The target is a bacterial gamma-glutamylcyclotransferase AIG2-like domain-containing protein: MSEQWYFAYGSNLDAQQMGHRTVDFKEARRARLQGYRLTFNKRGNDGTGKANIVRDPSGVVWGVAYLCSSDRLERMDRYEGIPGGHYRRQQVQVRSDEGEVIEAMTYVAGDSFIDDSLIPSEGYLQGILKGAREHGLPPDYIHQIEAMGLGG

The starting design is an 84-residue minibinder: LASVEELMFRIDQLKSEYGDEAEDAMFDWQWALSKSPEARRAARSNLIRAADNLVRVGSDAADTLRDDILNYLKYAPVESLFRA

Folding the sequences together gives this model.
């Protein structure tokens, strides 16, 4: 049975959501992705912005790397709208707290779902913040996410 | 109103008794939200039928889930699963 690292940076930071999706994992490590920044430019079915990452040479995205079986990640693909092009898989290198480089897949918005004019809903943003706090992501990073919700 | 994530979890908990019909219908509904009015109508009808079929399980959990899916379709905003 093959295993693969999945880097989560959005609503899948929330342990309750991971549990509801039944995407079991053997390990979870706090990690960071350099060269990207978090944004909310993925068009949701409700017209609000959902999390995405875009290249930014000075940026950092914090999240969690989950070690999952491939069949659990195929299940997550359904939850992330892969067949319809909402998100697509992308390979990235993330660093753990200990500095270890982890080769992981992550989800990035499909091109037809990018809309830079959108803002996240309050409830969606609070779910991300809940997960970020649960995993102890850096306080300055959490403040940046909070500020993005106020940026309107 | 139960969230779409809570509904999906409850559907998953019944799969051993009921099979995949409700789960597949929920994902099809999510796909249909970005498609034509005809696709949305078809997916909505299939989800209603899948929810009605939950009563065959014969438990309070399945009966309540049926009602909550129907209320989601009636009252919920188009809440998205596809949200990384």
């Amino acid at each position: 049975m093959s295993e693969q690292w999945y880097f989560a940076y959005g609503s899948n930071l929330d342990a309750q959501q991971m549990g509801h999706r039944t995407v079991d994992f053997k390990e979870a490590r706090r990690a960071r992705l350099q060269g990207y920044r978090l944004t909310f430019n993925k068009r949701g079915n409700d017209g609000t912005g959902k999390a995405n990452i875009v290249r930014d040479p000075s940026g950092v995205v914090w999240g969690v790397a989950y070690l999952c079986s491939s069949d659990r990640l195929e299940r997550m693909d359904r939850y992330e709208g892969i067949p319809g092009g909402h998100y697509r898989r992308q390979q990235v290198q993330v660093r753990s707290d200990e500095g270890e480089v982890i080769e992981a897949m992550t989800y990035v918005a499909g091109d037809s779902f990018i809309d830079d004019s959108l803002i996240p809903s309050e409830g969606y943003l609070q779910g991300i913040l809940k997960g970020a706090r649960e995993h102890g992501l850096p306080p300055d990073y959490i403040h940046q996410i909070e500020a993005m919700g106020l940026g309107g | 109103l139960a969230s779409v994530e809570e509904l999906m979890f409850r559907i998953d908990q019944l799969k051993s008794e009921y099979g995949d019909e409700a789960e597949d219908a929920m994902f099809d509904w999510q796909w249909a939200l970005s498609k034509s009015p005809e696709a949305r109508r078809a997916a909505r009808s299939n989800l209603i039928r899948a929810a009605d079929n939950l009563v065959r399980v014969g438990s309070d959990a399945a009966d309540t889930l049926r009602d909550d899916i129907l209320n989601y379709l009636k009252y919920a905003p188009v809440e998205s699963l596809f949200r990384a």

The site combines basic, aromatic and polar surfaces. Two binder helices bring acidic side chains to the target's Arg21, Arg75 and Arg78, and hydrophobic ones to its Tyr79. The binder's C-terminal loop runs past target Asn45 and Asp46, then makes backbone hydrogen bonds to target residues including Ser11, Glu80 and Tyr124.

Every structure and outcome here reflects a computer model's view of the interface, not a laboratory measurement. Each mutant is compared with the reference, meaning the best design so far.

Q: Is the binder predicted to bind the target better with R83V?

A: No, worse. In the binder's terminal loop, Arg83 hydrogen-bonds to target Gln17 and, through its backbone, to target Ser11, Glu80 and Tyr124. Valine still rests against target Lys50 and Tyr124 but makes none of these bonds, which may contribute to the setback.

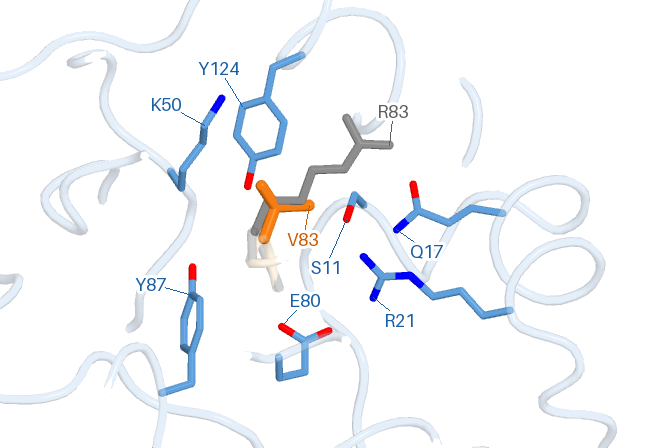
R83V is shown with the old side chain in gray, the new one in orange and target residues, including Ser11, Gln17 and Tyr124, in blue. In every panel, a dashed line is a polar contact in that particular model; the text goes by what most predictions agree on, which may be fewer bonds.

Q: What is the expected binding outcome of F27Y relative to the reference?

A: Likely impaired, and severely. Phe27, on the binder's second helix, lies against target Arg78 and Tyr79. Tyrosine adds only a hydroxyl, which may be hard to accommodate there, but the mutant cannot be placed reliably enough to tell.

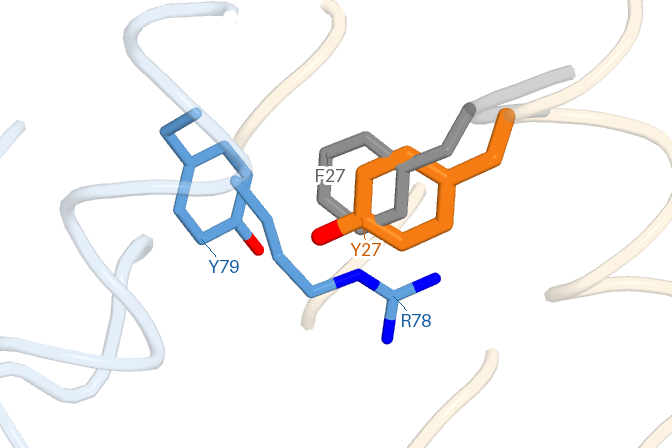
F27Y is shown beside target Arg78 and Tyr79.

Q: F82W would impair recognition of the target. True?

A: True, predicted recognition suffers greatly. Binder Phe82 nestles among target Tyr79, Glu80, Gly81 and His86, with a backbone hydrogen bond to Lys42. Tryptophan keeps all this, reaches target Arg78 and Tyr87, and hydrogen-bonds to His86. Despite the added contacts, the larger ring perhaps fits the space less well.

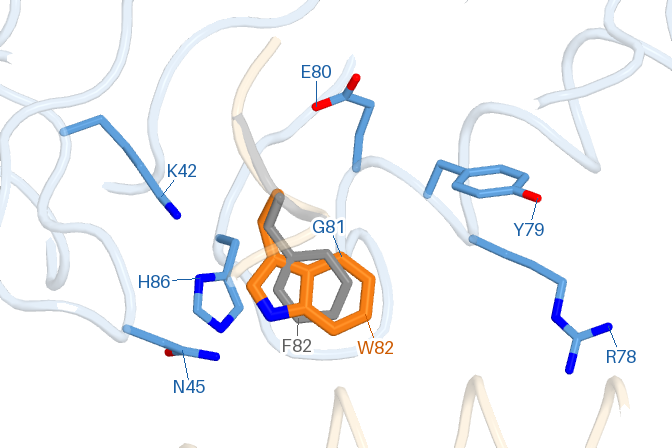
F82W is shown with target Lys42, Tyr79, Glu80 and His86.

Q: Would Q30E strengthen how the binder grips the target?

A: No, it weakens the modelled grip. Either residue at this second-helix position makes a backbone hydrogen bond to target Asn45, but binder Ser80 loses its contact with that asparagine. The new negative charge may unsettle the local arrangement.

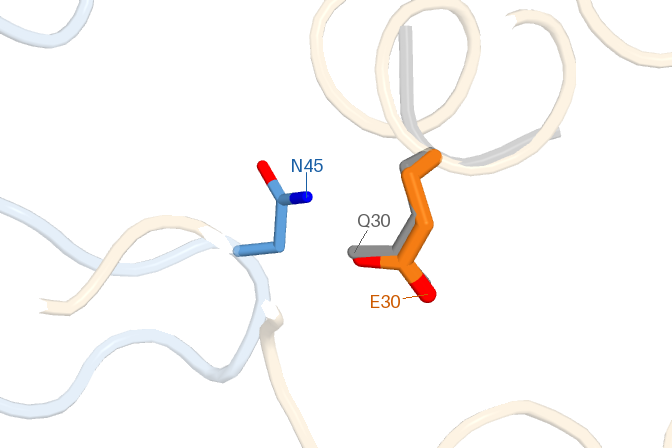
Q30E is shown next to target Asn45.

Q: Does L81F/F82T tend to improve or spoil binding?

A: It is predicted to spoil it badly. Binder Leu81 and Phe82 both touch target Tyr79, and their backbones bond to target Arg21 and Lys42, respectively. With one enlarged and the other made small and polar, no dependable binding arrangement emerges. The two effects cannot be separated.

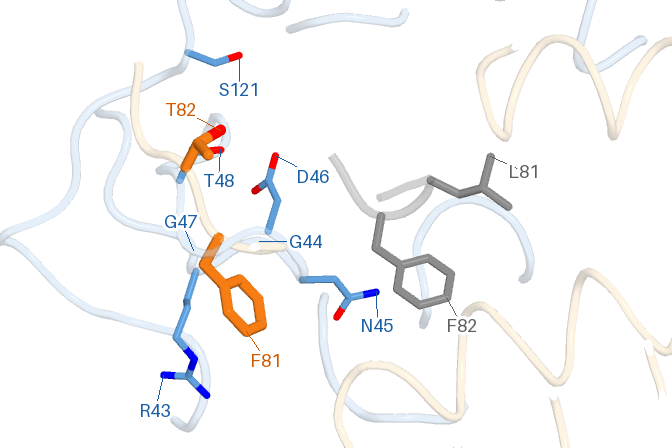
L81F/F82T is laid onto the reference's pose, with target Gly44, Asn45 and Asp46 among the residues drawn.

Q: Does the binder bind the target better with L81Q?

A: No, predicted binding is far worse. Glutamine finds no lasting partner, giving up leucine's packing against target Tyr79 and its backbone bond to target Arg21. The binder shifts, and its first helix loses contacts with target Gln17 and His20 while gaining others with Arg72 and Arg75. This suggests that Leu81 is a hydrophobic anchor.

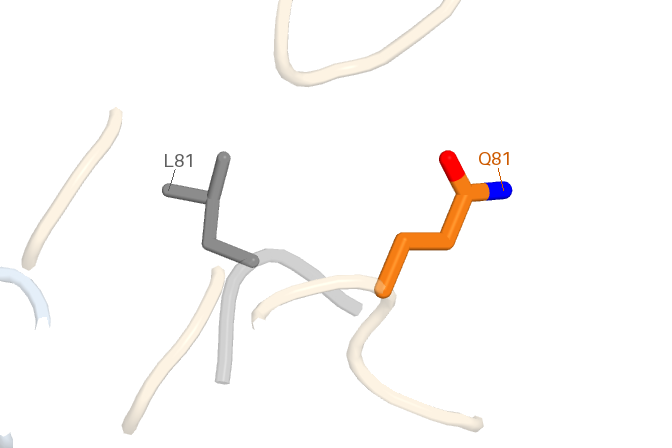
L81Q is shown with the old binder laid onto the new pose and no target residue near enough to draw.

Q: How is F9Y/S80D expected to bind relative to the reference?

A: Likely better. Binder Tyr9 sits against target His20 and Thr22, as phenylalanine does. Binder Asp80 keeps serine's contact with target Asn45 and adds a hydrogen bond to its backbone, although it also lies near the like charge of target Asp46. That bond is a plausible source of the gain, but neither change is tested alone. Both enter the reference.

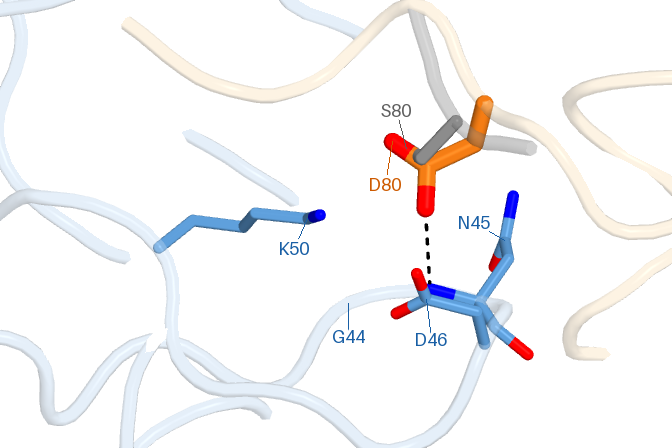
S80D is shown with target Gly44, Asn45, Asp46 and Lys50.

Q: M8F/D12E would impair recognition of the target. True?

A: True, and the computed loss is large. On the binder's first helix, Phe8 takes over methionine's contact with target Tyr79. The longer Glu12 keeps aspartate's salt bridge to target Arg75, adds one to Arg72 and touches Thr22. The binder's terminal loop gains contacts too, so the contacts alone do not explain the result.

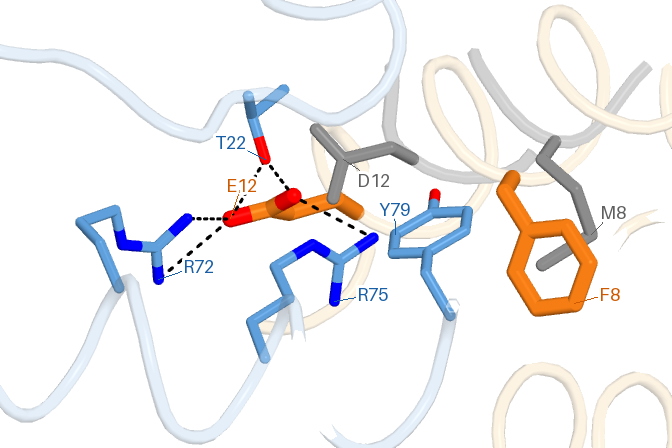
M8F/D12E is shown with target Thr22, Arg72, Arg75 and Tyr79.

Q: Would V78K/A84I strengthen the binder's grip?

A: No, the predicted grip is much weaker. Binder Lys78 touches target Asp46, as valine does, without forming a salt bridge. At the binder's tip, Ile84 keeps alanine's contact with target Tyr87 and also presses on Tyr9, Glu80 and Tyr107, while binder Arg83 loses its backbone bond to target Tyr124. Crowding at the tip is possible, though either change could be responsible.

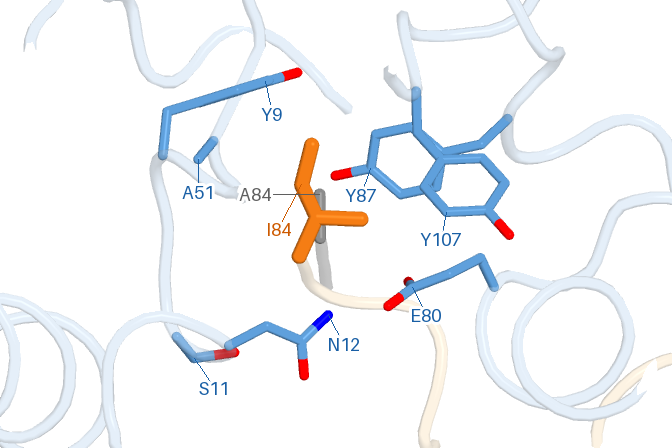
A84I is shown among target Tyr9, Ser11, Glu80, Tyr87 and Tyr107.

Q: Does R83T tend to improve or spoil binding?

A: It sharply spoils predicted binding. Threonine retains the backbone bonds and the packing against target Lys50 and Tyr124, trading a hydrogen bond to target Gln17 for one to Ser11. Elsewhere, binder Tyr9 parts from target Thr22, and binder Val78 from target Asp46. Keeping the backbone bonds that valine loses is evidently not enough, and the size of the drop is unexplained.

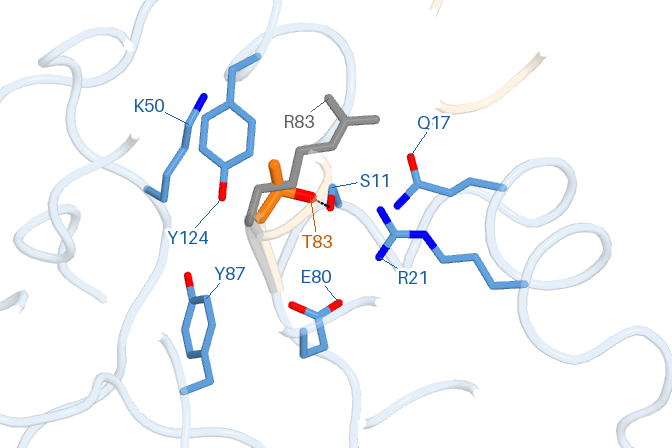
R83T is shown with target Ser11, Gln17, Lys50 and Tyr124.

Q: Is the binder predicted to bind better with D12E alone?

A: No, about the same, so binder Asp12 stays. Glutamate again bridges to target Arg72 as well as Arg75, and here it hydrogen-bonds to target Thr22, with no evident benefit. This points to M8F, alone or in combination with D12E, as the trouble in the earlier pair. A rigid ring may fit beside target Tyr79 less well than flexible methionine.

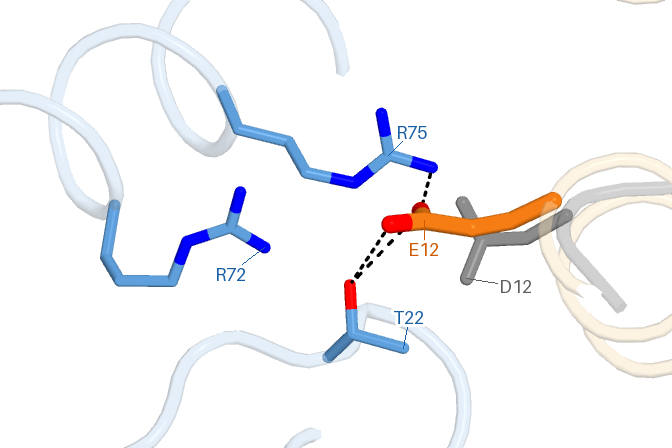
D12E is shown beside target Thr22, Arg72 and Arg75.

Q: What binding outcome is expected for L33A/R83Q?

A: Likely impaired relative to the reference. Binder Ala33 still touches target Asn45, though with a smaller side chain than leucine. Binder Gln83 preserves much of arginine's network, including the bond to target Gln17, and bonds to target Ser11 through its side chain instead of its backbone. Neither change can be singled out.

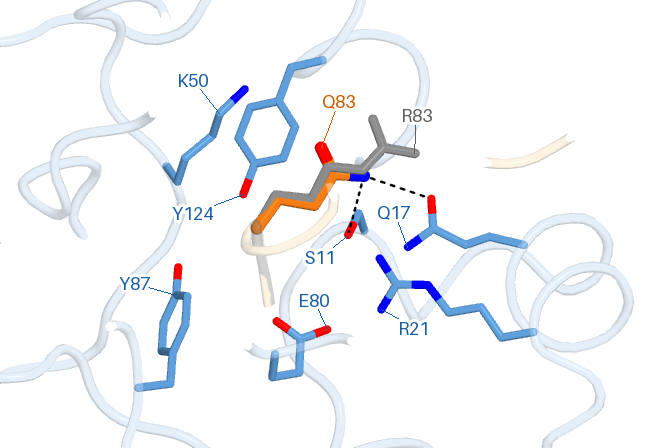
R83Q is shown with target Ser11, Gln17, Glu80 and Tyr124.

Q: L33N would impair recognition of the target. True?

A: True, modelled recognition falls steeply. Where binder Leu33 simply rests on target Asn45, asparagine adds hydrogen bonds to that residue's side chain and backbone. Polar groups must shed water to pair up, so these bonds may not repay that cost or replace leucine's nonpolar surface.

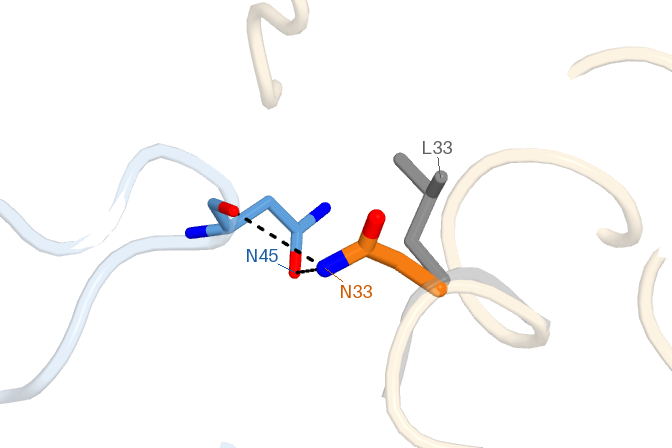
L33N is shown next to target Asn45.

Q: Would V78N strengthen how the binder grips the target?

A: Yes, it strengthens predicted binding and joins the reference. Both residues at this binder loop position lie against target Asp46, and no new hydrogen bond appears. An amide may be a better neighbor for a carboxylate than valine's methyl groups, but the contacts do not establish the cause.

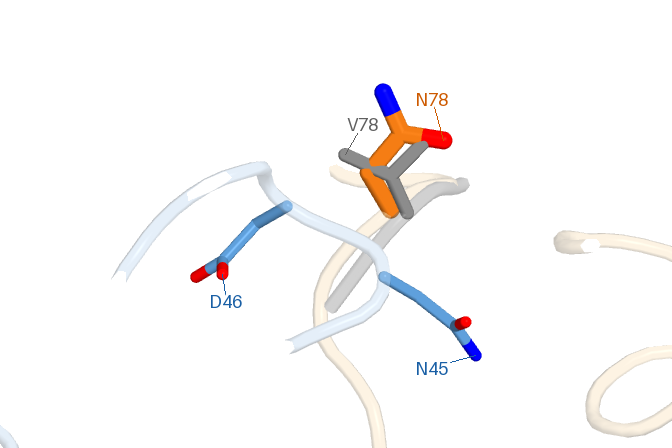
V78N is shown beside target Asn45 and Asp46.

Q: Does R83I tend to improve or spoil binding?

A: In the prediction it seems to do neither, and binder Arg83 stays. Isoleucine keeps the packing against target Lys50 and Tyr124 and the backbone bonds to Glu80 and Tyr124. It loses the bonds to target Ser11 and Gln17 but removes a positive charge near target Arg21. Valine and threonine also remove that charge yet fare worse, albeit in earlier references, so no simple rule emerges.

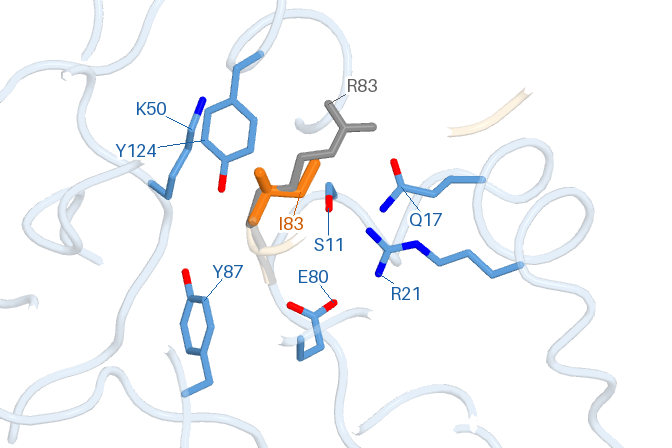
R83I is shown with target Ser11, Arg21, Lys50 and Tyr124.

Q: Does the binder bind the target better with D80A/F82I?

A: No, it is expected to bind far worse. Binder Ala80 only grazes target Asn45, losing aspartate's hydrogen bonds. Binder Ile82 still meets target Tyr79 and Glu80 but loses Gly81, His86 and the backbone bond to Lys42. Binder Leu33 and Asn78 also come away from target Asn45 and Asp46. Both changes remove plausible anchors, and their shares of the loss are unknown.

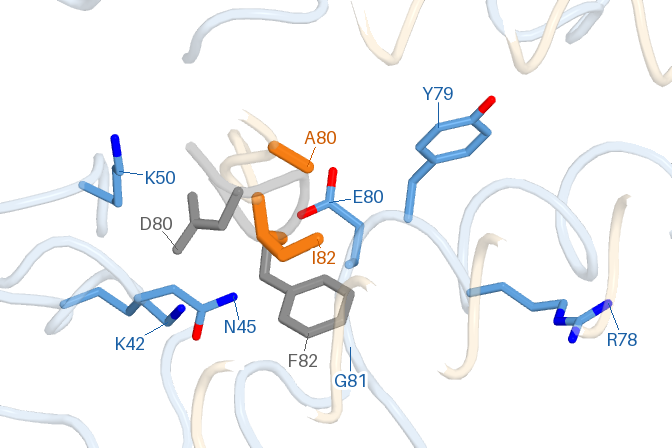
D80A/F82I is shown with target Lys42, Asn45, Tyr79 and Glu80.

Q: What is the expected binding outcome of E5M?

A: Likely impaired relative to the reference. Glu5, on the binder's first helix, touches target Gln17 and forms a salt bridge with target Arg21. Methionine lies against target His20, Arg21 and Tyr79 instead, and binder Arg83 loses its backbone bond to target Glu80. Nonpolar contact appears to be a poor substitute for the charge pair.

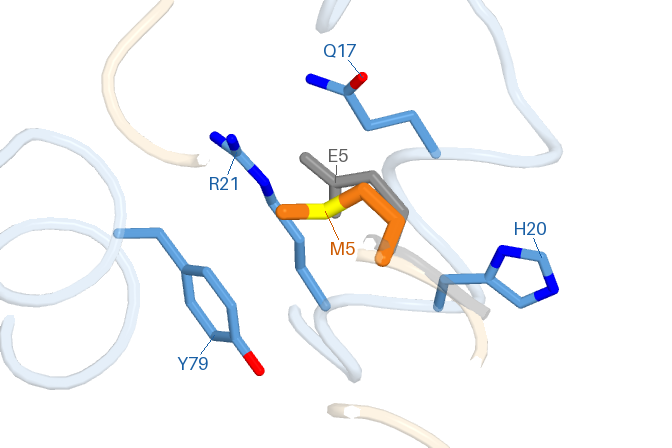
E5M is shown with target Gln17, His20, Arg21 and Tyr79.

Q: W31L would impair recognition of the target. True?

A: Not true; recognition is predicted to improve, and the change enters the reference. Trp31, on the binder's second helix, leans on target Pro83 and Gly84, whereas leucine hardly reaches them. Less bulk may let the rest of the interface settle more comfortably, although no new contact accounts for the gain.

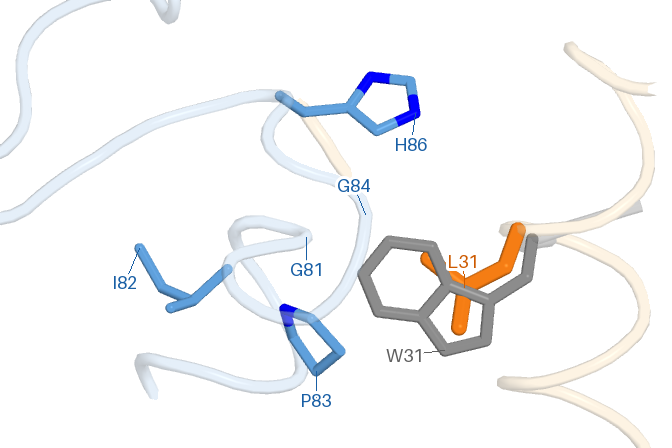
W31L is shown near target Pro83, Gly84 and His86.

Q: Would E23Y strengthen the binder's grip?

A: No, computed binding stays roughly where it is, and the change is not kept. Glu23, on the binder's second helix, forms salt bridges with target Arg75 and Arg78. Tyrosine replaces them with hydrogen bonds to target Arg75 and Tyr79, while binder Tyr9 loses touch with target Thr22. The gains and losses apparently balance.

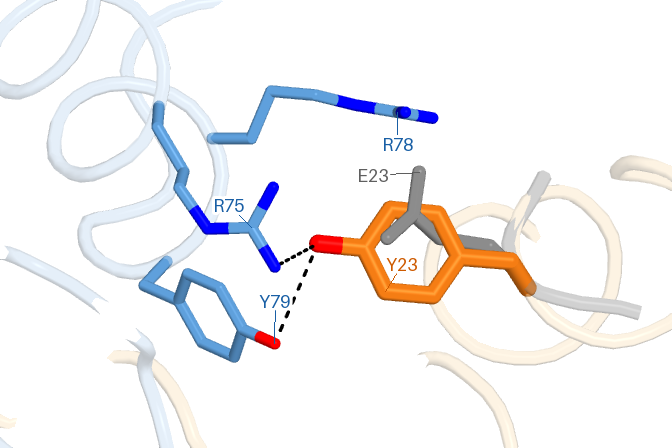
E23Y is shown with target Arg75, Arg78 and Tyr79.

The best design overall carries F9Y/W31L/V78N/S80D: LASVEELMYRIDQLKSEYGDEAEDAMFDWQLALSKSPEARRAARSNLIRAADNLVRVGSDAADTLRDDILNYLKYAPNEDLFRA

It is predicted to bind far better than the starting design, and its interface is modelled with confidence.

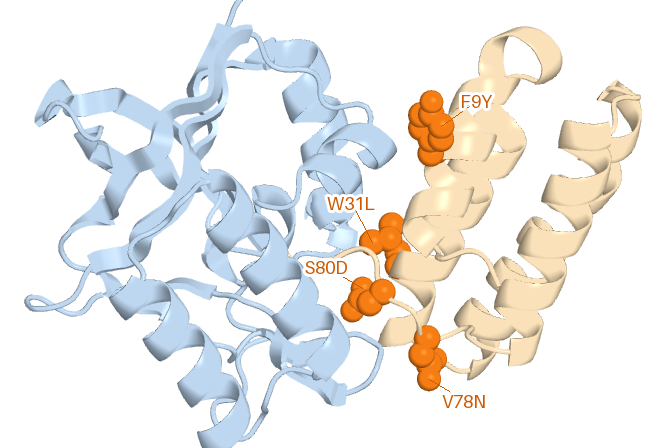
The final complex is shown with the target in pale blue, the binder in pale orange and the side chains that differ from the start as orange spheres.

For this target, the predictions favor a closely fitted hydrophobic group around its Tyr79, made of binder Met8, Phe27, Leu81 and Phe82. Size and polarity both appear to matter, since tyrosine at 27, glutamine at 81 and tryptophan at 82 each carry a large penalty, and phenylalanine at 8 is suspect. Around this group, binder Glu5 pairs with target Arg21, and binder Asp12, Glu23 and Asp24 meet the target's Arg75 and Arg78 patch. The acid at 5 is preferred to methionine, while 12 tolerates glutamate and 23 tolerates tyrosine.

Near target Asn45 and Asp46, the predictions favor polar residues on the binder's loop, Asn78 and Asp80, with the gain from Asp80 seen only alongside Tyr9. On the binder's adjoining helix they prefer neutral Gln30, nonpolar Leu33, and leucine over tryptophan at 31. The binder's Arg83 and Ala84 supply backbone bonds around target Ser11, Glu80 and Tyr124. Only isoleucine matches arginine among the replacements tried at 83, and keeping 84 small is the cautious choice. Above all, the predictions argue against adding bulk or polar groups merely to collect contacts, since several mutants that gain contacts are expected to bind much worse.